# Reviewing a nanobody against a Burkholderiaceae SinR family protein

The site on this SinR family protein from Burkholderiaceae posed a problem of mixed chemistry. Much of it consisted of loops, bordered by helix and strand, where aromatic and aliphatic side chains lay among charges and backbone polar groups. A binder had to cover the oily parts without leaving the polar ones buried and unpaired.

Target sequence, possibly one domain of the protein: MSIYFVGYDLTKKPFQNYENLIAAIKRYEGYWGNLDSTWLISTNQTAEQIRDNLVQHIHKDDRLLVAKIAPEAAWTDSFSEPAKKWLRGTIPGA

Starting nanobody (VHH): DVQLVESGGGLVQPGGSLRLSCAASESIRSIKRLAWYRQGPGEQRELVAVILSDGTTEYADSVKGRFTISRDNAKNMVYLLMSNLRPEDTAVYYCNRIGRDPWGQGTQVTVSS

Backbone model:
């Protein structure tokens, strides 16, 4: 299992219904979505496989980045306790 | 997590008006996309109106010209002004970002003579 940073910019088609994008993200083995346009996901898939899965749910001119993260993270205290607990329990070395 | 709490629903006669409110638990200034959705009895939830942080708005064809979405960053509020209401506008209305959990409780709008 690897942890991936997934970031997007969804402004090219304002009225597109992005519920399918969210559903696709939540089908991964683990997910964390406590930022406006960013998720963390846990999966055996590659960054390329994740991009190919998610890109079909956004507009062709929207932006999407998938990057595998090293086992190190830090965060501010303002996240909820469940959000922080997930980070501590899921990211090795965090 | 930003919590979004809907209010302002009620019973209204056809042709009437209602303003829905959505209160955010923290600043909405950094939230690029906010939206209103609705779900009628036995129906799937549908997108009604969108507002972006740059002020861009878009609407479902069924409400275009009758509904106005707005945001007040200073008060951390999103609004939906509904005019010329019809019975088919009867639904629970939800405020959300891009259709992601958690959803609020919603606010019931009932248009009935």
């Amino acid at each position: 299992m690897s942890i991936y940073f997934v970031g997007y910019d969804l402004t090219k088609k304002p009225f597109q219904n992005y519920e399918n994008l969210i559903a696709a993200i939540k089908r991964y083995e683990g997910y964390w979505g406590n930022l406006d346009s960013t998720w963390l996901i846990s999966t055996n898939q590659t960054a390329e496989q994740i991009r190919d899965n998610l890109v079909q749910h956004i507009h062709k001119d929207d932006r999407l980045l998938v990057a595998k993260i090293a086992p190190e993270a830090a965060w501010t205290d303002s996240f909820s306790e469940p959000a922080k607990k997930w980070l501590r329990g899921t990211i090795p070395g965090a | 997590d930003v919590q979004l709490v809907e209010s302002g629903g009620g019973l209204v006669q056809p042709g009437g008006s209602l303003r829905l409110s959505c209160a955010a638990s923290e600043s909405i200034r950094s939230i690029k996309r906010l939206a209103w959705y609705r779900q009628g009895p036995g129906e799937q939830r549908e997108l009604v109106a969108v507002i972006l942080s740059d002020g861009t708005t878009e609407y479902a064809d069924s409400v275009k010209g009758r509904f106005t979405i707005s945001r007040d960053n200073a008060k951390n509020m999103v609004y939906l002004l509904m005019s010329n209401l019809r019975p088919e506008d009867t639904a629970v209305y939800y405020c959300n970002r891009i259709g992601r959990d958690p959803w609020g409780q919603g606010t019931q709008v009932t248009v009935s003579s």

All structures and binding effects described here were computed, and none was measured. Residues are numbered sequentially along each chain, without an antibody numbering scheme. Each candidate was made from the current lead, the best design up to that point, and compared with it.

## Ile98Leu

Ile98Leu, in the binder's CDR3, was predicted to improve binding. Isoleucine had rested against the target's Tyr8 and Ile22, and leucine kept both while also reaching Leu10 and Tyr18. Moving the branch one carbon away from the backbone probably let the same volume fit this hydrophobic pocket more fully. The candidate became the current lead.

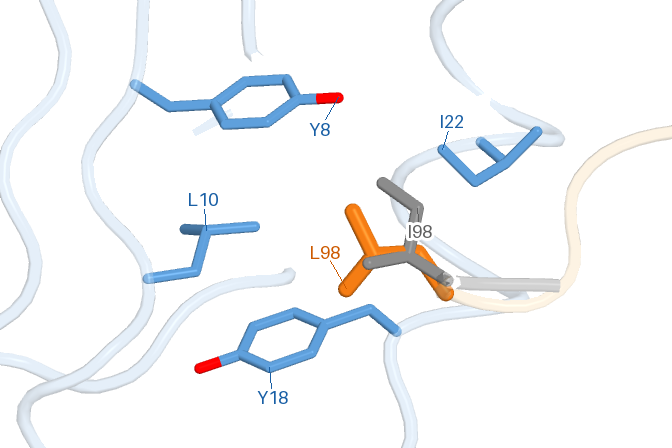
Ile98Leu beside target Tyr8, Leu10, Tyr18 and Ile22, with the old side chain gray, the new one orange and the target's residues blue. Here and below, any dashes link polar atoms that lie close in one sampled model; the text counts only contacts that most of the models share.

## Tyr59Trp

With Tyr59Trp in CDR2, the modelled interaction became much weaker. Tyrosine had only grazed the target's Phe15, and the candidate could not be placed confidently on the target. The larger indole may have been hard to accommodate, and it was dropped.

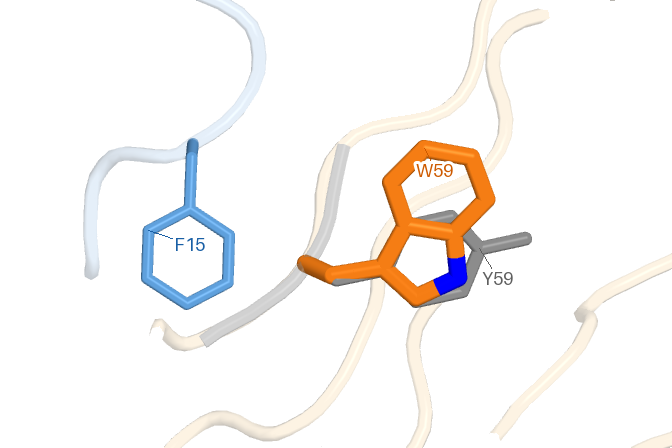
Tyr59Trp near target Phe15, with the variant laid onto the earlier design's pose.

## Ile31Phe

Ile31Phe in CDR1 left predicted binding about the same. Both side chains made only glancing contact with the target's Asp36, so the ring apparently found no new surface to cover. The lead kept isoleucine.

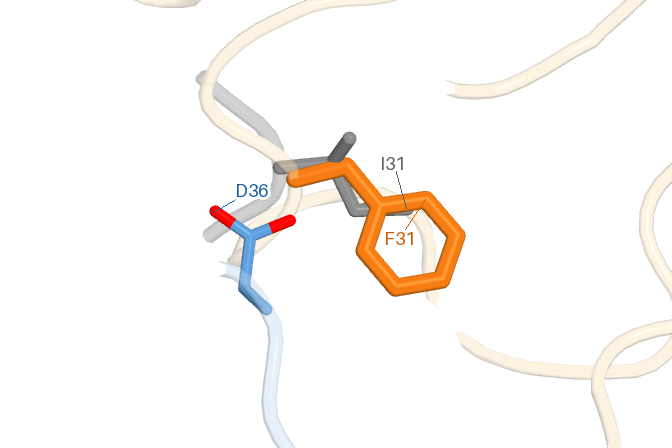
Ile31Phe near target Asp36.

## Val50Leu

The CDR2 replacement Val50Leu was predicted to impair binding severely. Valine had sat against the target's Pro14 and Phe15, whereas leucine yielded no reliable pose. An extra carbon and different branching may have been too much for an already close fit, and valine stayed.

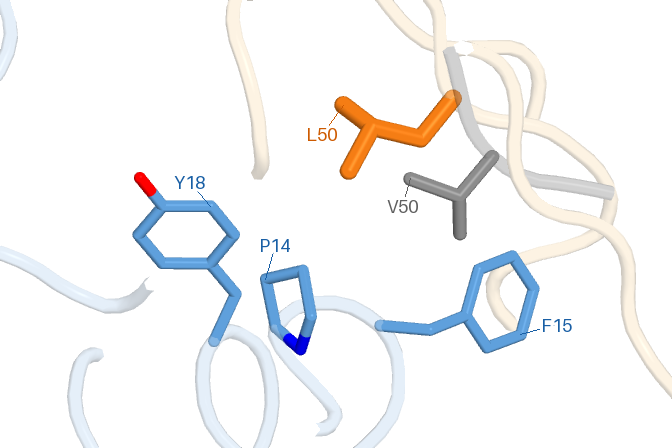
Val50Leu beside target Pro14, Phe15 and Tyr18.

## Asp54Ser

The modelled interaction grew stronger with Asp54Ser, also in CDR2. Neither residue touched the target consistently, so the contacts did not explain the gain from removing this negative charge. Ser54 was carried forward.

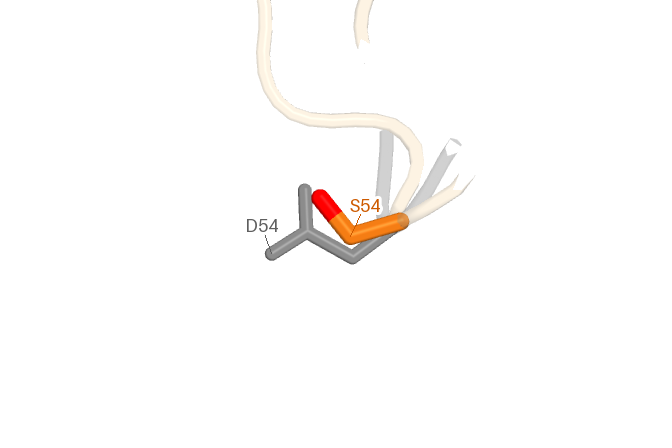
Asp54Ser, with no target residue close enough to be drawn.

## Leu98Pro

Leu98Pro was predicted to impair binding greatly. Leucine had occupied the pocket formed by the target's Tyr8, Leu10, Tyr18 and Ile22, and with proline no dependable complex emerged. Proline is shorter, lacks a backbone NH and restricts the chain, so it could have both underfilled the pocket and distorted CDR3. It was discarded.

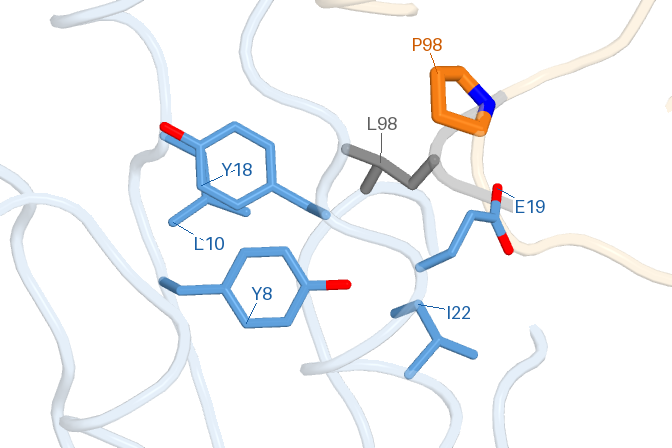
Leu98Pro among target Tyr8, Leu10, Tyr18, Glu19 and Ile22.

## Asp101Asn

Asp101Asn in CDR3 made the modelled interaction far weaker. Aspartate had formed a salt bridge with the target's helical Lys26, which asparagine merely brushed. Because the two side chains are nearly the same size, the loss pointed to the negative charge itself. The lead retained Asp101.

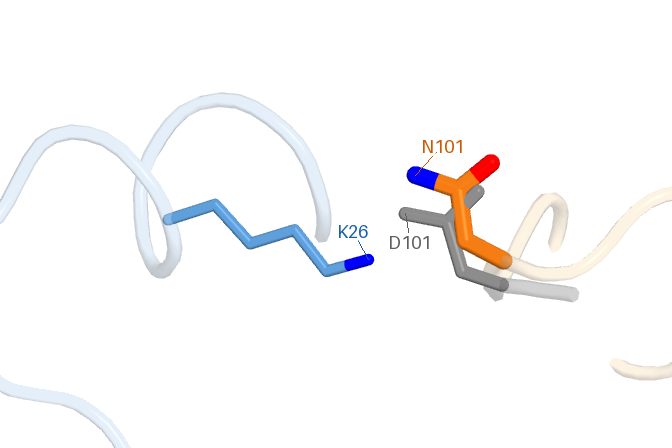
Asp101Asn beside target Lys26.

## Tyr59Ser

Tyr59Ser was predicted to improve binding. Serine, like tyrosine, scarcely met the target's Phe15, and the contact changes lay elsewhere. The binder's Arg33 gained a backbone hydrogen bond and side-chain contact with target Leu10, while the binder's Glu58 lost contact with target Pro14. A smaller residue may have allowed the interface to settle differently. This candidate became the current lead.

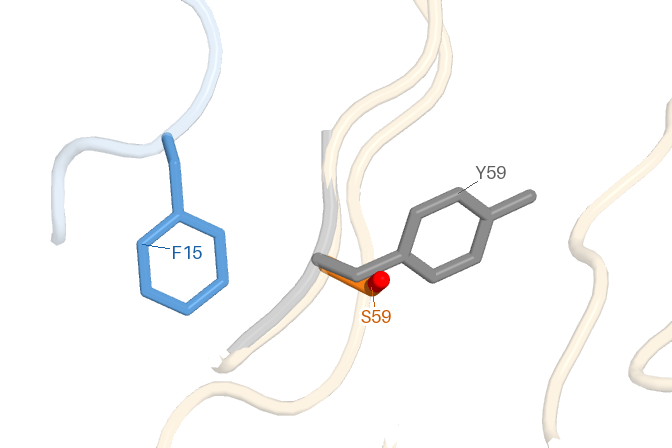
Tyr59Ser near target Phe15.

## Arg33Asn

The modelled interaction weakened sharply with Arg33Asn in CDR1. Arginine had hydrogen-bonded to the target's backbone at Leu10, Pro14 and Gln16 while lying against Leu10 and Tyr18. The asparagine candidate had no trustworthy pose, probably because a short amide could not span that loop as a long arm with several donors could. Arginine was kept.

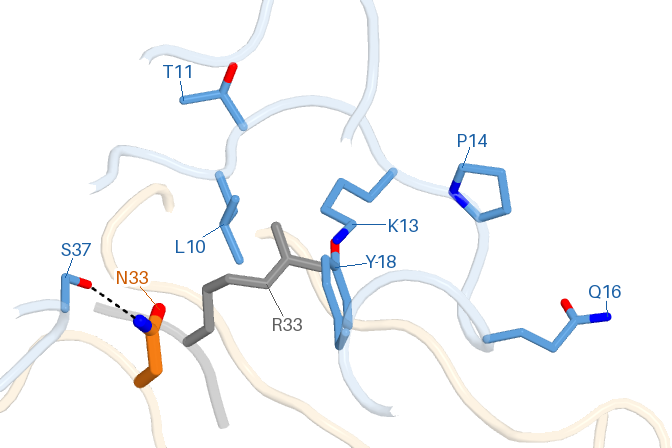
Arg33Asn beside the target loop bearing Leu10, Pro14, Gln16 and Tyr18.

## Leu98Trp

Leu98Trp was predicted to impair binding heavily. In the current lead, leucine filled the target's hydrophobic pocket and made a backbone-to-backbone hydrogen bond with target Glu19. Tryptophan left the pose uncertain, suggesting that a rigid double ring exceeded the available room. It was not adopted.

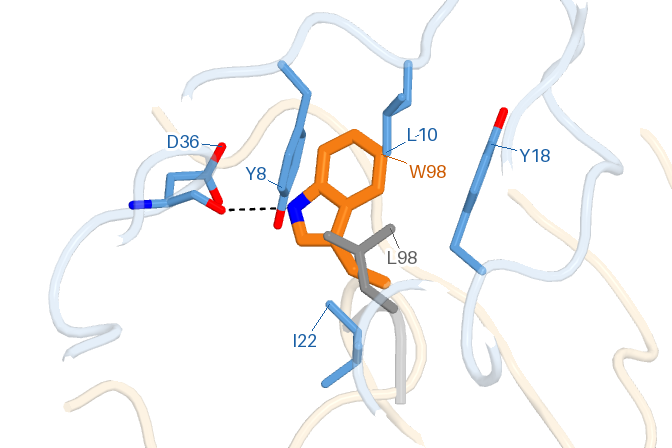
Leu98Trp among target Tyr8, Leu10, Tyr18, Ile22 and Asp36.

## Ser59Tyr and Gly99Pro

Together, Ser59Tyr and Gly99Pro made the modelled interaction much weaker. Ser59 had lightly touched the target's Phe15, and Gly99 in CDR3 had skimmed its Glu19 and Ile22. The pair gave no convincing placement and was dropped. Restoring tyrosine undid an earlier gain, and proline may have strained CDR3, but their shares of the loss could not be separated.

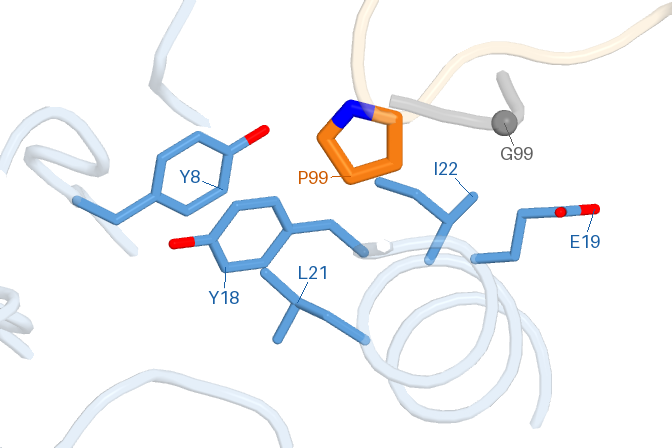
Gly99Pro near target Tyr18, Glu19 and Ile22, with the variant laid onto the earlier design's pose.

## Ser59Val

Predicted binding was essentially unchanged by Ser59Val. Valine remained at the fringe of the target's Phe15, as serine had. Alongside the results for tyrosine and tryptophan, this suggested that small size mattered more here than polarity. Serine stayed in the lead.

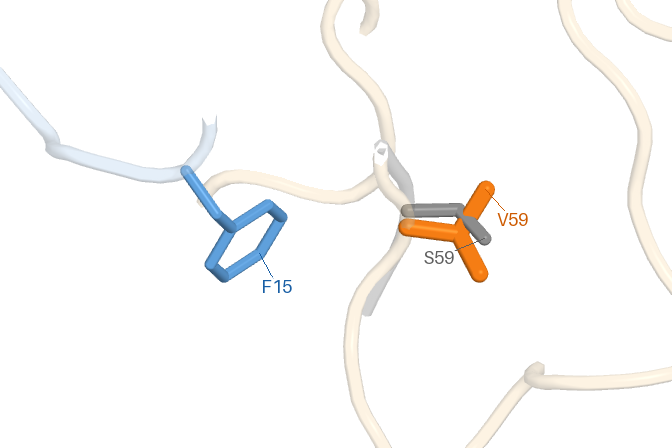
Ser59Val near target Phe15.

## Glu58Asp and Leu98Met

Glu58Asp in CDR2 and Leu98Met in CDR3 were jointly predicted to improve binding. The shorter acid still lay against the target's Phe15, and methionine still reached its Tyr8, Leu10, Tyr18 and Ile22. The backbone hydrogen bond from position 98 to target Glu19 disappeared, as did the packing of binder Arg33 against target Leu10.

Flexible methionine may have suited the pocket, but the contacts offered no clear cause for the gain, and neither replacement was tested alone. Both entered the current lead.

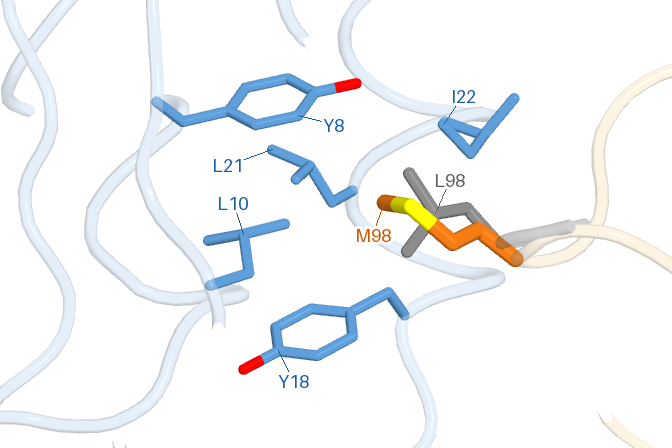
Leu98Met among target Tyr8, Leu10, Tyr18, Leu21 and Ile22.

## Arg33Asn

Tried on the updated lead, Arg33Asn was again predicted to impair binding severely. Arginine had still bonded to the target's backbone at Leu10, Pro14 and Gln16 and leaned on Tyr18, and asparagine again produced no reliable complex. The dependence on arginine thus held in both backgrounds, and the lead was unchanged.

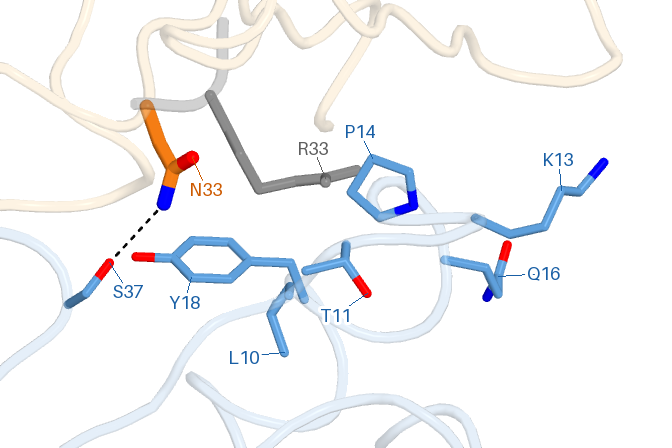
Arg33Asn near target Leu10, Pro14, Gln16 and Tyr18.

## Arg33Tyr

With Arg33Tyr, the modelled interaction became far weaker. Tyrosine kept a hydrogen bond to the target's Leu10 backbone and met Asp36, but lost arginine's links to Pro14, Gln16 and Tyr18. The pose shifted, breaking the salt bridge from binder Arg45 to target Glu19 and separating binder Leu47 and Leu52 from target Asn17 and Pro14, respectively. A single hydroxyl apparently could not substitute for the guanidinium group, and the candidate was set aside.

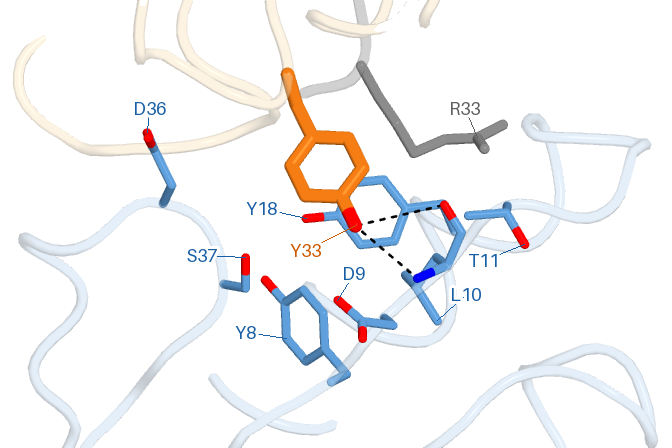
Arg33Tyr among target Tyr8, Leu10, Tyr18 and Asp36.

## Gly99Tyr

Gly99Tyr was predicted to impair binding by a wide margin. Where glycine had hardly touched the target, tyrosine pressed against Glu19 and hydrogen-bonded to it, and binder Arg100 gained a hydrogen bond to target Tyr8. However, the binder's framework residues Tyr37 and Arg45 lost their packing and salt bridge, respectively, with Glu19, and its Leu47 lost contact with target Gln16. The ring seemed to win new contacts by displacing more valuable ones, so glycine remained.

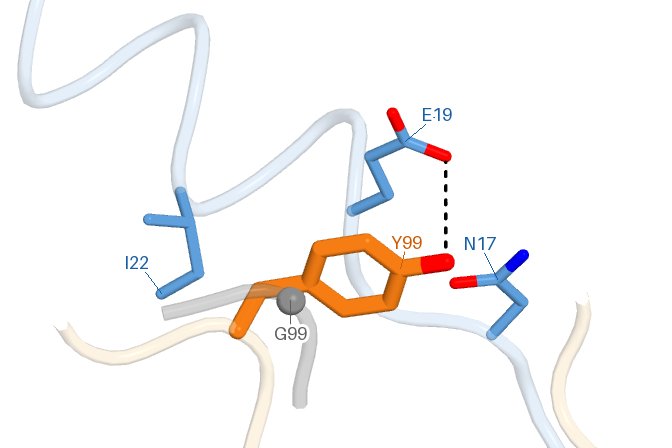
Gly99Tyr beside target Asn17, Glu19 and Ile22.

## Ser30Leu and Leu52Asp

The combination of Ser30Leu in CDR1 and Leu52Asp in CDR2 greatly weakened the modelled interaction. Ser30 had been marginal to the target's Asp36, while Leu52 had covered its Pro14. The candidate had no well-defined pose and was dropped. Placing a carboxylate against a nonpolar proline ring was a plausible cause, although a contribution from Leu30 could not be excluded.

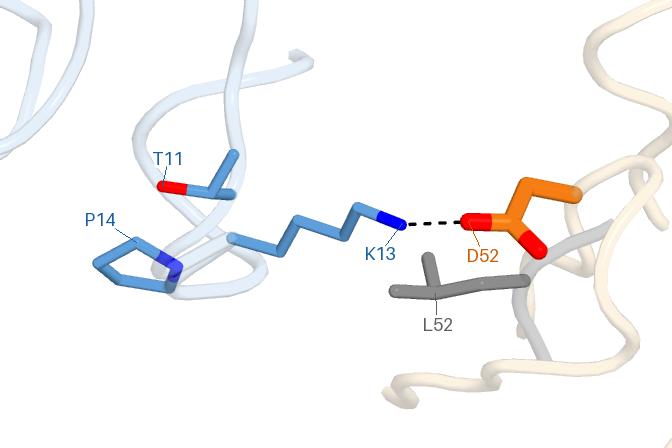
Leu52Asp near target Thr11, Lys13 and Pro14.

## Ser59Tyr and Arg100Gly

Ser59Tyr with Arg100Gly was predicted to impair binding drastically. Ser59 had only skirted the target's Phe15, but Arg100 in CDR3 had lain against Ile22 and Trp39 and hydrogen-bonded to the backbone of Gly33, Leu35 and Asp36. No credible pose remained, and the lead stood. Removing that whole side chain probably mattered, though its effect was mixed with the return to the less favorable tyrosine.

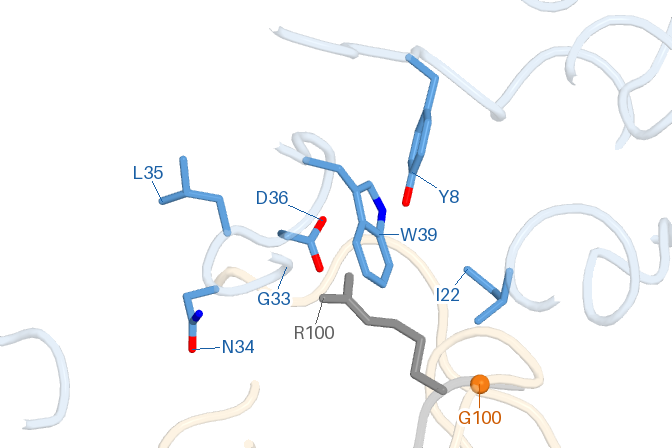
Arg100Gly near target Ile22, Gly33, Leu35, Asp36 and Trp39, with the variant laid onto the earlier design's pose.

## Lys32Glu and Asp101Asn

The modelled interaction was much weaker with Lys32Glu and Asp101Asn. Lys32 in CDR1 had contacted the target's Asp36 and made a backbone hydrogen bond to it, while Asp101 had paired with target Lys26. The candidate could not be positioned with confidence and was not kept. Glutamate might have repelled Asp36, but Asp101Asn had already caused a large predicted loss alone, leaving the effect of Lys32Glu unresolved.

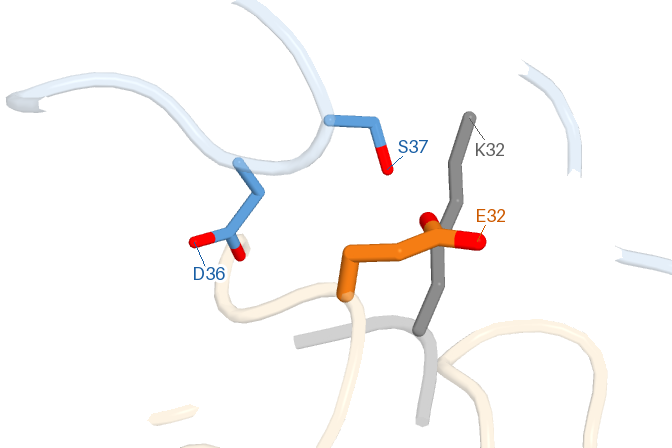
Lys32Glu beside target Asp36 and Ser37.

## The final design

The best design overall came from the Glu58Asp and Leu98Met candidate. Relative to the start, it carried Asp54Ser, Glu58Asp, Tyr59Ser and Ile98Met. It was predicted to bind far better than the starting nanobody, and its interface was modelled with confidence.

Final sequence: DVQLVESGGGLVQPGGSLRLSCAASESIRSIKRLAWYRQGPGEQRELVAVILSSGTTDSADSVKGRFTISRDNAKNMVYLLMSNLRPEDTAVYYCNRMGRDPWGQGTQVTVSS

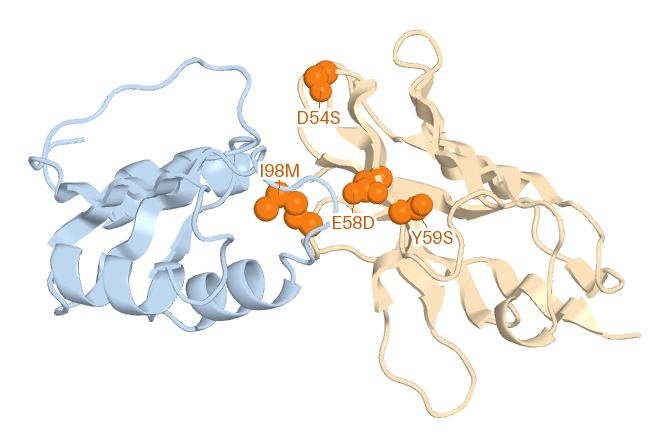
The whole final complex, with the target pale blue, the binder pale orange and the side chains that differ from the start as orange spheres.

## What the predictions favored at this site

In CDR3, the predictions favored a medium-sized, flexible hydrophobic residue at binder position 98, filling the pocket of target Tyr8, Leu10, Tyr18 and Ile22. Leucine outperformed isoleucine, and methionine did well alongside Asp58, while proline and tryptophan were strongly disfavored. They also favored glycine at 99 and a negative charge at 101, opposite target Lys26.

Arginine at binder position 33 appeared to anchor the target's loop backbone from Leu10 to Gln16, and neither asparagine nor tyrosine could replace it. The binder's Arg100 engaged the backbone around target Gly33 to Asp36 in a similar way, though it was never changed alone. Salt bridges from binder Arg97 to target Asp36 and from binder Arg45 to target Glu19 also featured in both the starting and final models, without being tested directly.

Around the target's Pro14 and Phe15, the predictions favored keeping the nonpolar cover of binder Val50 and, less certainly, Leu52, with a small residue at 59 and serine over aspartate at 54. They argued against added bulk at 50, 59 or 99, and against new contacts that cost the framework its hold on target Glu19.